Scientist: What is the target?

Colleague: A four-helix bundle protein from bacteria of the candidate phyla, possibly one domain of a larger chain. Its site is a mostly helical surface that mixes charged side chains with tyrosines. All the structures and outcomes here are computed predictions, with no measurements behind them.

Scientist: The target sequence is: MKVDDLIVYNKLFNLAIEIHYLTLEFPKYELYEIGSQLRRSSNSAPANLAEGFGNKYTKIYSISISRAQGEIRETVHHLKIAHRKSYLEKERLNYFLDQYDECGRMLYSLNLSILKKKNKSDS

Our 75-residue minibinder starts as: DPVLRFFALFSRFLSLAARARRRSGGDDDSEAGRLVDEASKRFDELRKRATNGESISEEDVRDARRLFREAKRAL

Predicted structure:
């Protein structure tokens, strides 16, 4: 099983691509400011998940999921700031918030599944 | 770059769709509602293709823009 088989990994990956193109619409002086922060955090979410994927030590895998969740929260933070600066409209912000909220729920369920599998193995 | 132009157009479409819903009060039996739904399906298909690394052609962007303009005109 590859990380590419995880639905949430693919969603986070695709959202990072969408964020990339969004940041290109910002004023040029933001390219290396909030634009760079958004590209970094959105790319880090799937990257953290990939790093820990399938680790036989469930704690290490679970930590990578927690890190991915943290990167989602950072991305959402920057999106809200970008909206307050008028770089994206409310409808576009709500689109991303809904997409990242779904990813957050998927990561929560994935982590529960991993911990449940650990408990069975210990039994 | 057709992918960049597509995503810029997608942002505009999301605003149009929200405006269409406000004007109809959620009634999608109108011509404008039907055209927004048709456009929405095409935009979603192209969005998925673009993020999966599949090609987006100039014709794909023109098609999405045509659907956007038709829906906008009906509002």
């Amino acid at each position: 099983m590859k990380v590419d088989d995880l639905i949430v990994y693919n969603k986070l990956f695709n959202l990072a691509i969408e964020i990339h193109y969004l940041t290109l619409e910002f004023p040029k002086y933001e390219l290396y400011e909030i634009g760079s922060q958004l590209r970094r955090s959105s790319n880090s979410a799937p990257a953290n998940l990939a790093e820990g994927f399938g680790n036989k030590y469930t704690k290490i895998y679970s930590i990578s999921i927690s890190r991915a969740q943290g990167e989602i929260r950072e991305t959402v933070h920057h999106l809200k700031i970008a909206h307050r600066k008028s770089y994206l409209e409310k409808e576009r912000l709500n689109y991303f918030l809904d997409q990242y909220d779904e990813c957050g729920r998927m990561l929560y369920s994935l982590n529960l599944s991993i911990l449940k599998k650990k408990n069975k193995s210990d039994s | 770059d057709p992918v960049l132009r597509f995503f810029a157009l997608f942002s505009r479409f999301l605003s149009l769709a929200a405006r269409a819903r406000r004007r109809s009060g959620g009634d999608d039996d109108s011509e404008a509602g039907r055209l927004v739904d048709e456009a929405s399906k095409r935009f979603d298909e192209l969005r998925k293709r673009a993020t999966n690394g599949e090609s987006i052609s100039e014709e794909d962007v023109r098609d999405a823009r045509r659907l956007f303009r038709e829906a906008k005109r009906a509002l």

How do they meet?

Colleague: The binder's first helix lies across target Y21, R92 and Y95, while its second reaches target N14 and E18. Every mutation is in the binder.

Scientist: Take F10A. The phenylalanine rests against target R92 and Y95.

Colleague: Predicted affinity is lower, and the candidate has no reliable binding pose. Alanine probably leaves a gap where the ring covered those side chains.

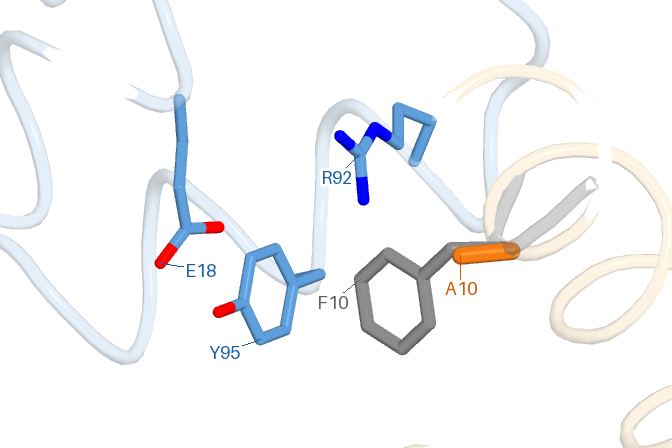
F10A overlaid on the earlier pose near target E18, R92 and Y95, with the old side chain gray, the new one orange and target residues blue. Here and below, any dashes link polar atoms that lie close in one sampled model; the description keeps to bonds found in a majority of the models.

Scientist: What about R47M? That arginine lies against target E18 and forms a salt bridge with it.

Colleague: Predicted affinity is much lower, and the placement becomes uncertain. Methionine is long and flexible too, so the missing charged, hydrogen-bonding tip is the likely problem.

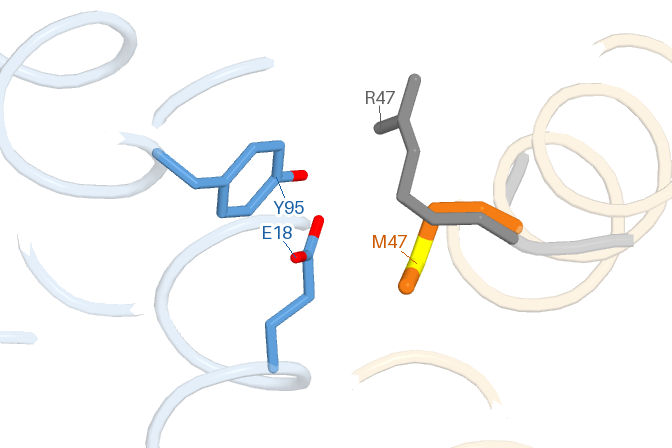
R47M overlaid on the earlier pose, with target E18 and Y95.

Scientist: Binder L14 also sits against target R92 and Y95. How does L14F fare?

Colleague: It has lower predicted affinity, with no dependable pose. A rigid ring may not fit the space that leucine fills.

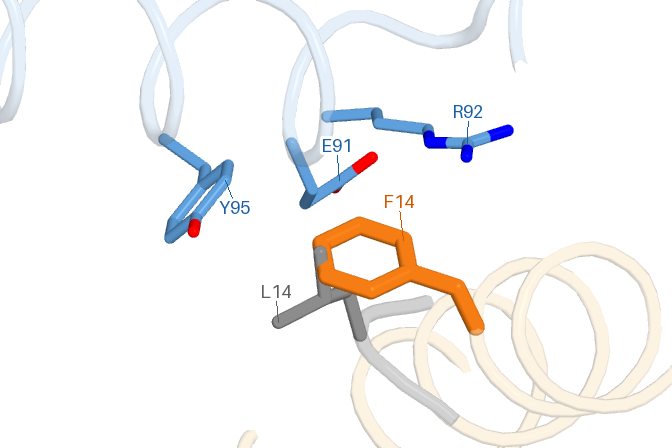
L14F beside target E91, R92 and Y95.

Scientist: Suppose we combine R22M and R47Y. The arginines form salt bridges with target E91 and E18, respectively.

Colleague: The pair gives much lower predicted affinity and no trustworthy pose. Neither replacement can pair its charge with a glutamate, since both are neutral, but their separate effects are unknown.

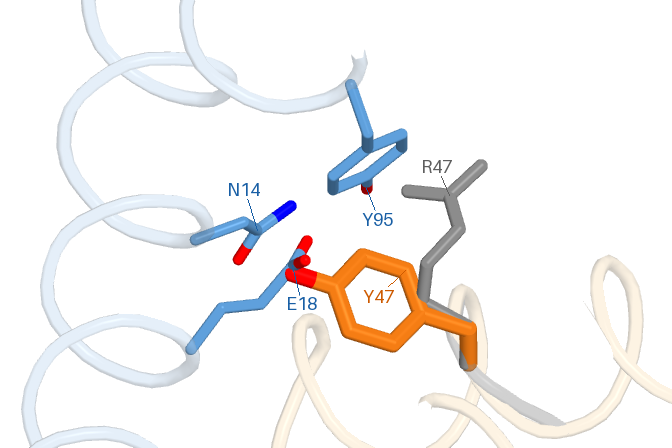
R47Y overlaid on the earlier pose, with target N14, E18 and Y95.

Scientist: And S15P, at a serine that hydrogen-bonds to target E89?

Colleague: Affinity is predicted to be lower, and the binding arrangement is unclear. Proline lacks a backbone NH and probably distorts the first helix.

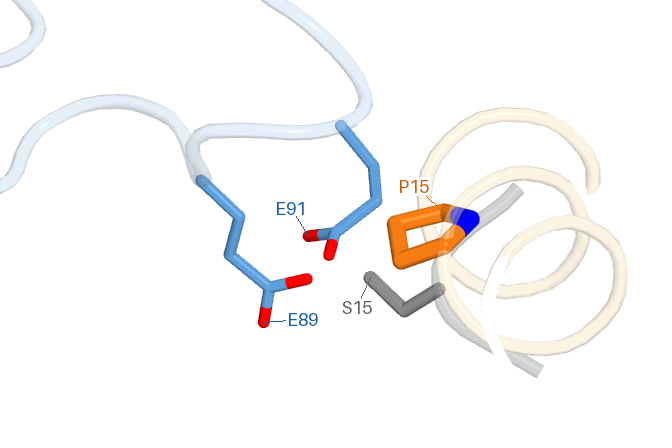
S15P overlaid on the earlier pose, with target E89 and E91.

Scientist: F10L puts leucine where the ring meets target R92 and Y95. What happens?

Colleague: Again predicted affinity is lower, without a convincing pose. Being hydrophobic seems insufficient here, and the broad, flat ring may be what counts.

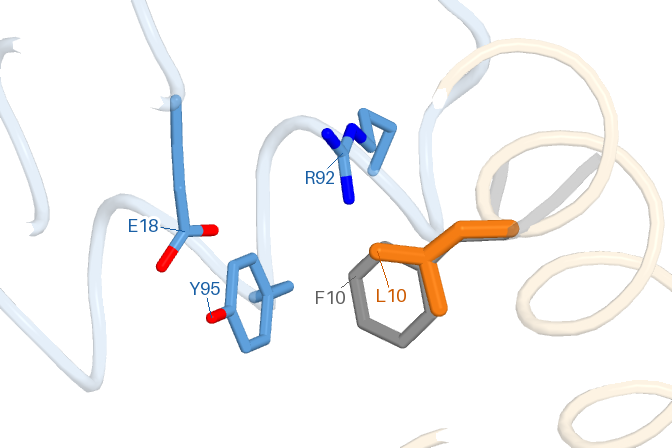
F10L overlaid on the earlier pose, with target E18, R92 and Y95.

Scientist: Consider T51N. The threonine hydrogen-bonds to target N14 and touches it, I17 and E18.

Colleague: Predicted affinity is much higher, making this the best design so far. The pose shifts, with binder N51 bonding to target N14 and leaning on K11. Binder L4 and F7 gain contact with target I17, and F7 also with N14. Binder V3 leaves target Y21, and binder R47 loses target E18. Asparagine's amide can both donate and accept hydrogen bonds, and may favor this new seating.

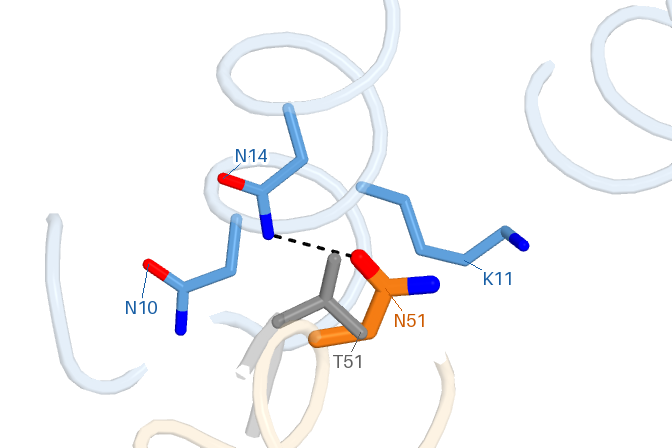
T51N with the old binder overlaid on the new pose, near target N10, K11 and N14.

Scientist: Building on T51N, what does S15R do? The serine now only grazes target E25, E89 and R92.

Colleague: Predicted affinity is essentially unchanged, so serine stays. The arginine forms a salt bridge with target E25, and binder R19 gains one with target E89. But the new side chain also lies against the positive target R92, and repulsion may cancel the benefit.

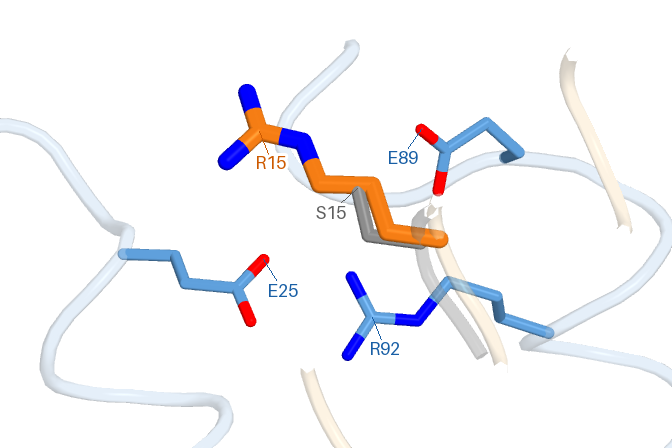
S15R among target E25, E89 and R92.

Scientist: In this pose, binder F10 contacts target E18 and Y95. How about F10R?

Colleague: That candidate's predicted affinity is lower. The arginine still touches target Y95 and pairs with E18, while binder R21 pairs with target E91. However, binder L14 loses target Y95, and binder S11 loses a backbone hydrogen bond with target R92. The added salt bridges apparently cannot replace the fit around the ring.

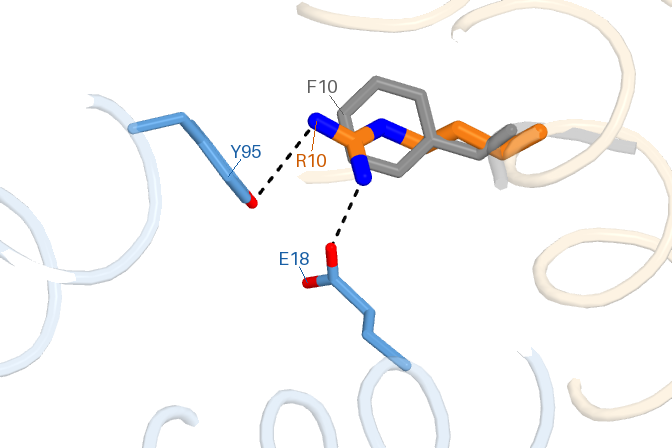
F10R next to target E18 and Y95.

Scientist: Binder R47 now hydrogen-bonds to target Q99, close to the like-charged K11. What comes of R47N?

Colleague: Much lower predicted affinity, and no well-defined pose. As with methionine and tyrosine, arginine's combination of reach and charge is gone, which may outweigh any relief from repulsion.

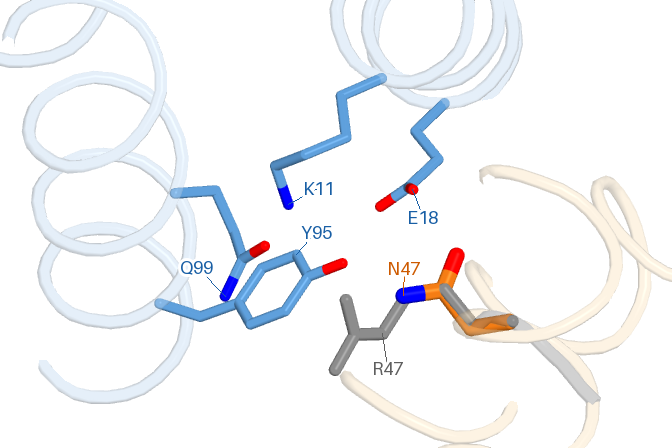
R47N overlaid on the earlier pose, with target K11, E18, Y95 and Q99.

Scientist: Try A8Y with S11R. The alanine sits against target Y21, and the serine hydrogen-bonds to target E25 and R92.

Colleague: Together they leave predicted affinity much lower and the pose in doubt. Two large side chains may crowd a close-fitting surface, though either could be responsible.

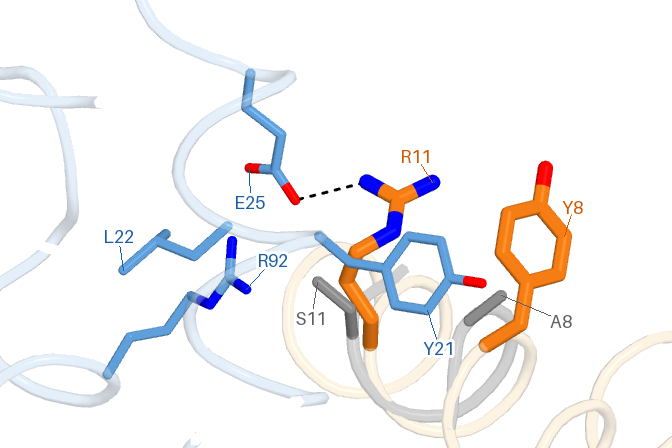
A8Y and S11R near target Y21, L22, E25 and R92.

Scientist: What of L4Y, where leucine touches target I17?

Colleague: Predicted affinity ends up lower. Tyrosine touches the same isoleucine, so the contacts do not explain the drop.

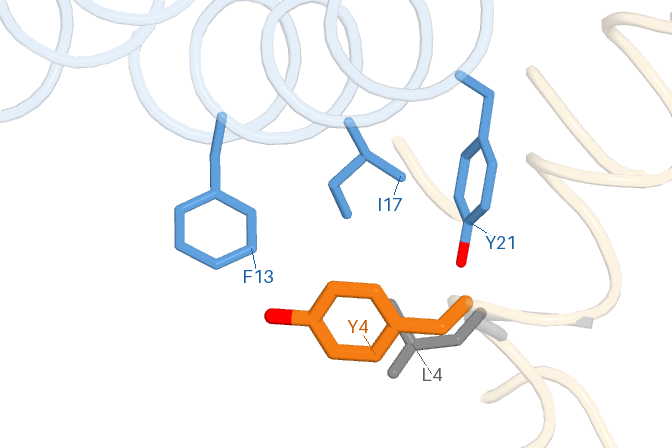
L4Y near target F13, I17 and Y21.

Scientist: And R21G? This arginine just brushes target E91.

Colleague: Predicted affinity is far lower, with no settled pose. So slight a contact hardly accounts for that. Glycine may weaken the helix, or the charge may attract the acidic patch from a distance.

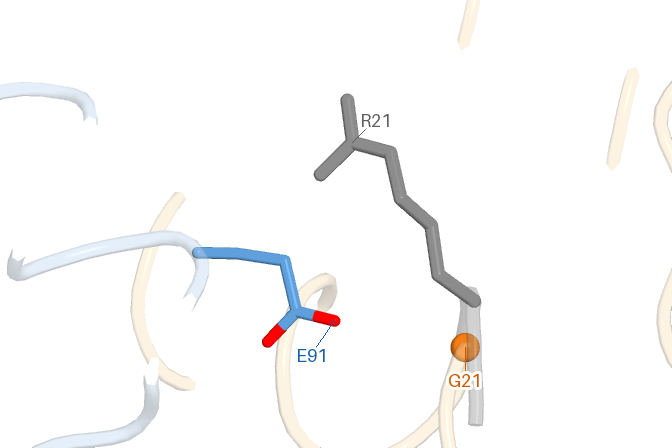
R21G overlaid on the earlier pose, with target E91.

Scientist: L14I swaps the leucine against target R92 and Y95 for its isomer. Does that matter?

Colleague: Yes, predicted affinity is much lower. Both contacts remain, and binder S15 gains a hydrogen bond to target R92, while binder A18 loses target E89. That says little about so large a drop. Isoleucine branches nearer the backbone, and given the phenylalanine result, leucine's exact shape may matter.

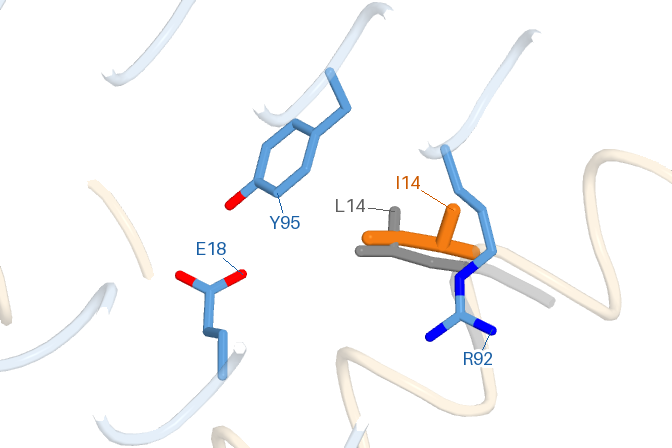
L14I with target E18, R92 and Y95.

Scientist: Binder A50 makes only a faint contact with target N14. What does A50S bring?

Colleague: Higher predicted affinity, and it joins T51N in the best design so far. The serine hydrogen-bonds to target N14, probably satisfying the amide while adding little bulk.

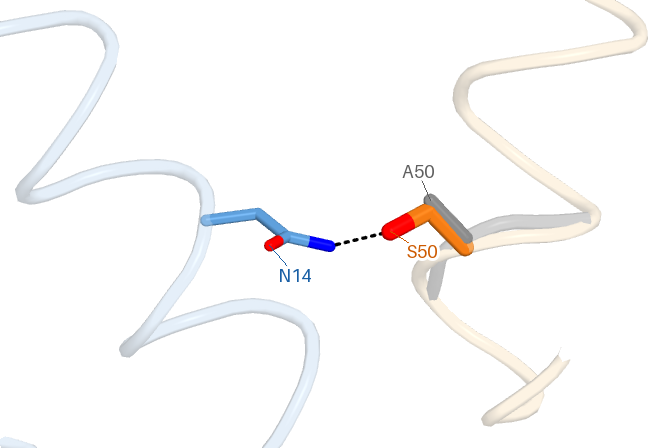
A50S beside target N14.

Scientist: Next door is N51Q. The asparagine touches target K11, hydrogen-bonds to N14 and makes a backbone hydrogen bond with N10.

Colleague: Here predicted affinity is much lower. Glutamine keeps the contact with target K11 but loses the hydrogen bonds. Its extra methylene likely puts the amide out of position.

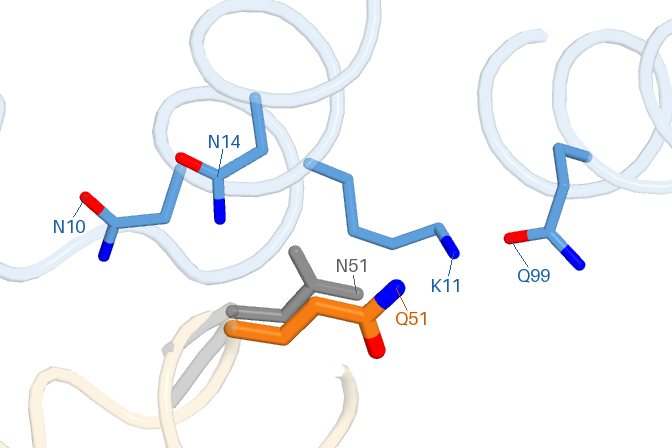
N51Q among target N10, K11, N14 and Q99.

Scientist: What about V3F with S15R? The valine scarcely reaches target I17, and the serine skims target E89 and R92.

Colleague: Predicted affinity is higher, so both enter the best design so far. Binder F3 spreads over target F13, N14 and I17. Binder R15 lies against target R92 and pairs with E25, while binder R19 pairs with target E89. Meanwhile binder L4 loses target I17, and binder L14 and S11 lose their packing and backbone bond, respectively, with target R92. The ring may help by covering hydrophobic surface. S15R alone made little difference earlier, but V3F is never tested alone, so the credit stays with the pair.

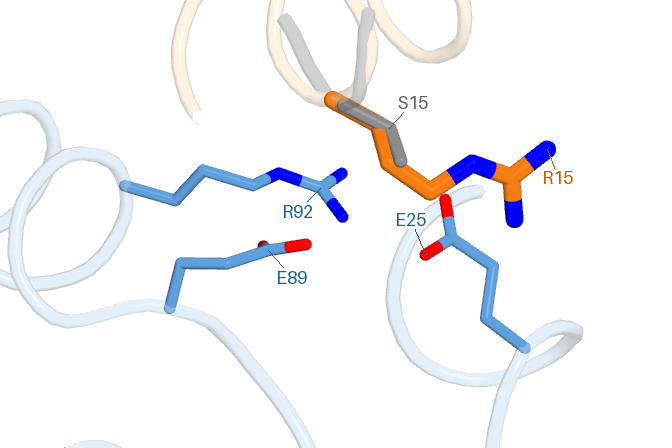
S15R in the double mutant, with target E25, E89 and R92.

Scientist: Now pair F10L with A18H. The phenylalanine contacts target E18 and Y95, and the alanine target E89 and R92.

Colleague: This candidate is much lower in predicted affinity. Leucine keeps target E18 but misses Y95. Histidine touches target E89 and hydrogen-bonds to E91 but loses R92, and binder R19 loses its salt bridge. Removing the ring is a plausible contributor, given F10L alone, while histidine's share is unknown.

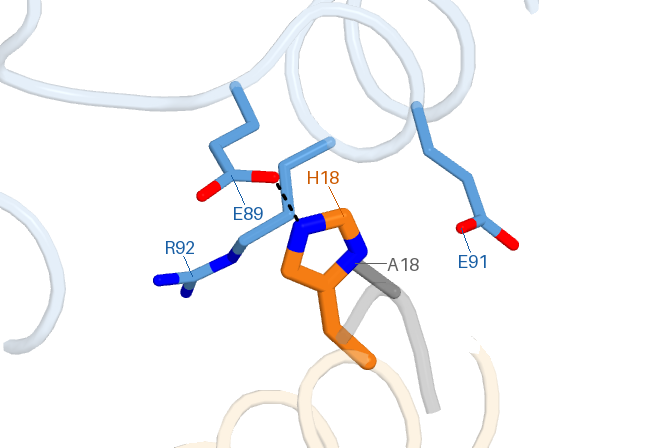
A18H near target E89, E91 and R92.

Scientist: And S50L, at the serine bonded to target N14?

Colleague: The prediction is for lower affinity. The hydrogen bond with target N14 now involves the backbone, binder F3 loses that residue, and binder R19 loses target E89. Leucine has no hydroxyl, and its bulk probably disturbs the neighboring fit.

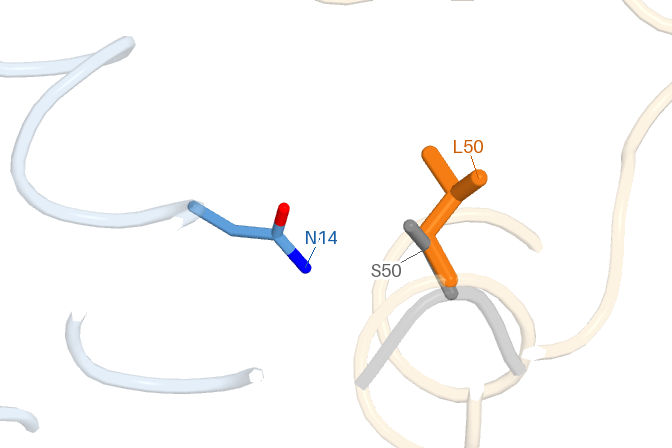
S50L beside target N14.

Scientist: Which design comes out best overall?

Colleague: The one with V3F, S15R, A50S and T51N. Its predicted affinity is much higher than the starting design's, and its interface is modelled with confidence.

Its sequence is: DPFLRFFALFSRFLRLAARARRRSGGDDDSEAGRLVDEASKRFDELRKRSNNGESISEEDVRDARRLFREAKRAL

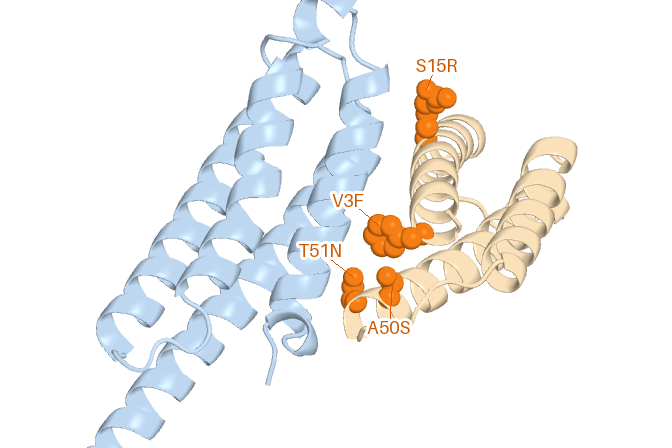
The final complex, with the target pale blue, the binder pale orange and side chains that differ from the start as orange spheres.

Scientist: So what does this target want from a binder?

Colleague: The predictions favor precisely sized polar side chains around target N14: serine at binder position 50 and asparagine at 51, with arginine at 47 reaching target Q99. Along the first helix, they favor phenylalanine at 10 and leucine at 14 against target Y95, and leucine over tyrosine at 4. Binder F7 covers target I17 and Y21, though it is never varied. Phenylalanine at 3, over target F13 and I17, and arginine at 15, facing target E25, are supported as a pair.

The predictions argue against proline at binder position 15, glycine in place of arginine at 21, enlarging 8 and 11 together, and a longer side chain at 50 or 51. They also caution against trading good packing for extra salt bridges, or assuming that similar side chains are interchangeable.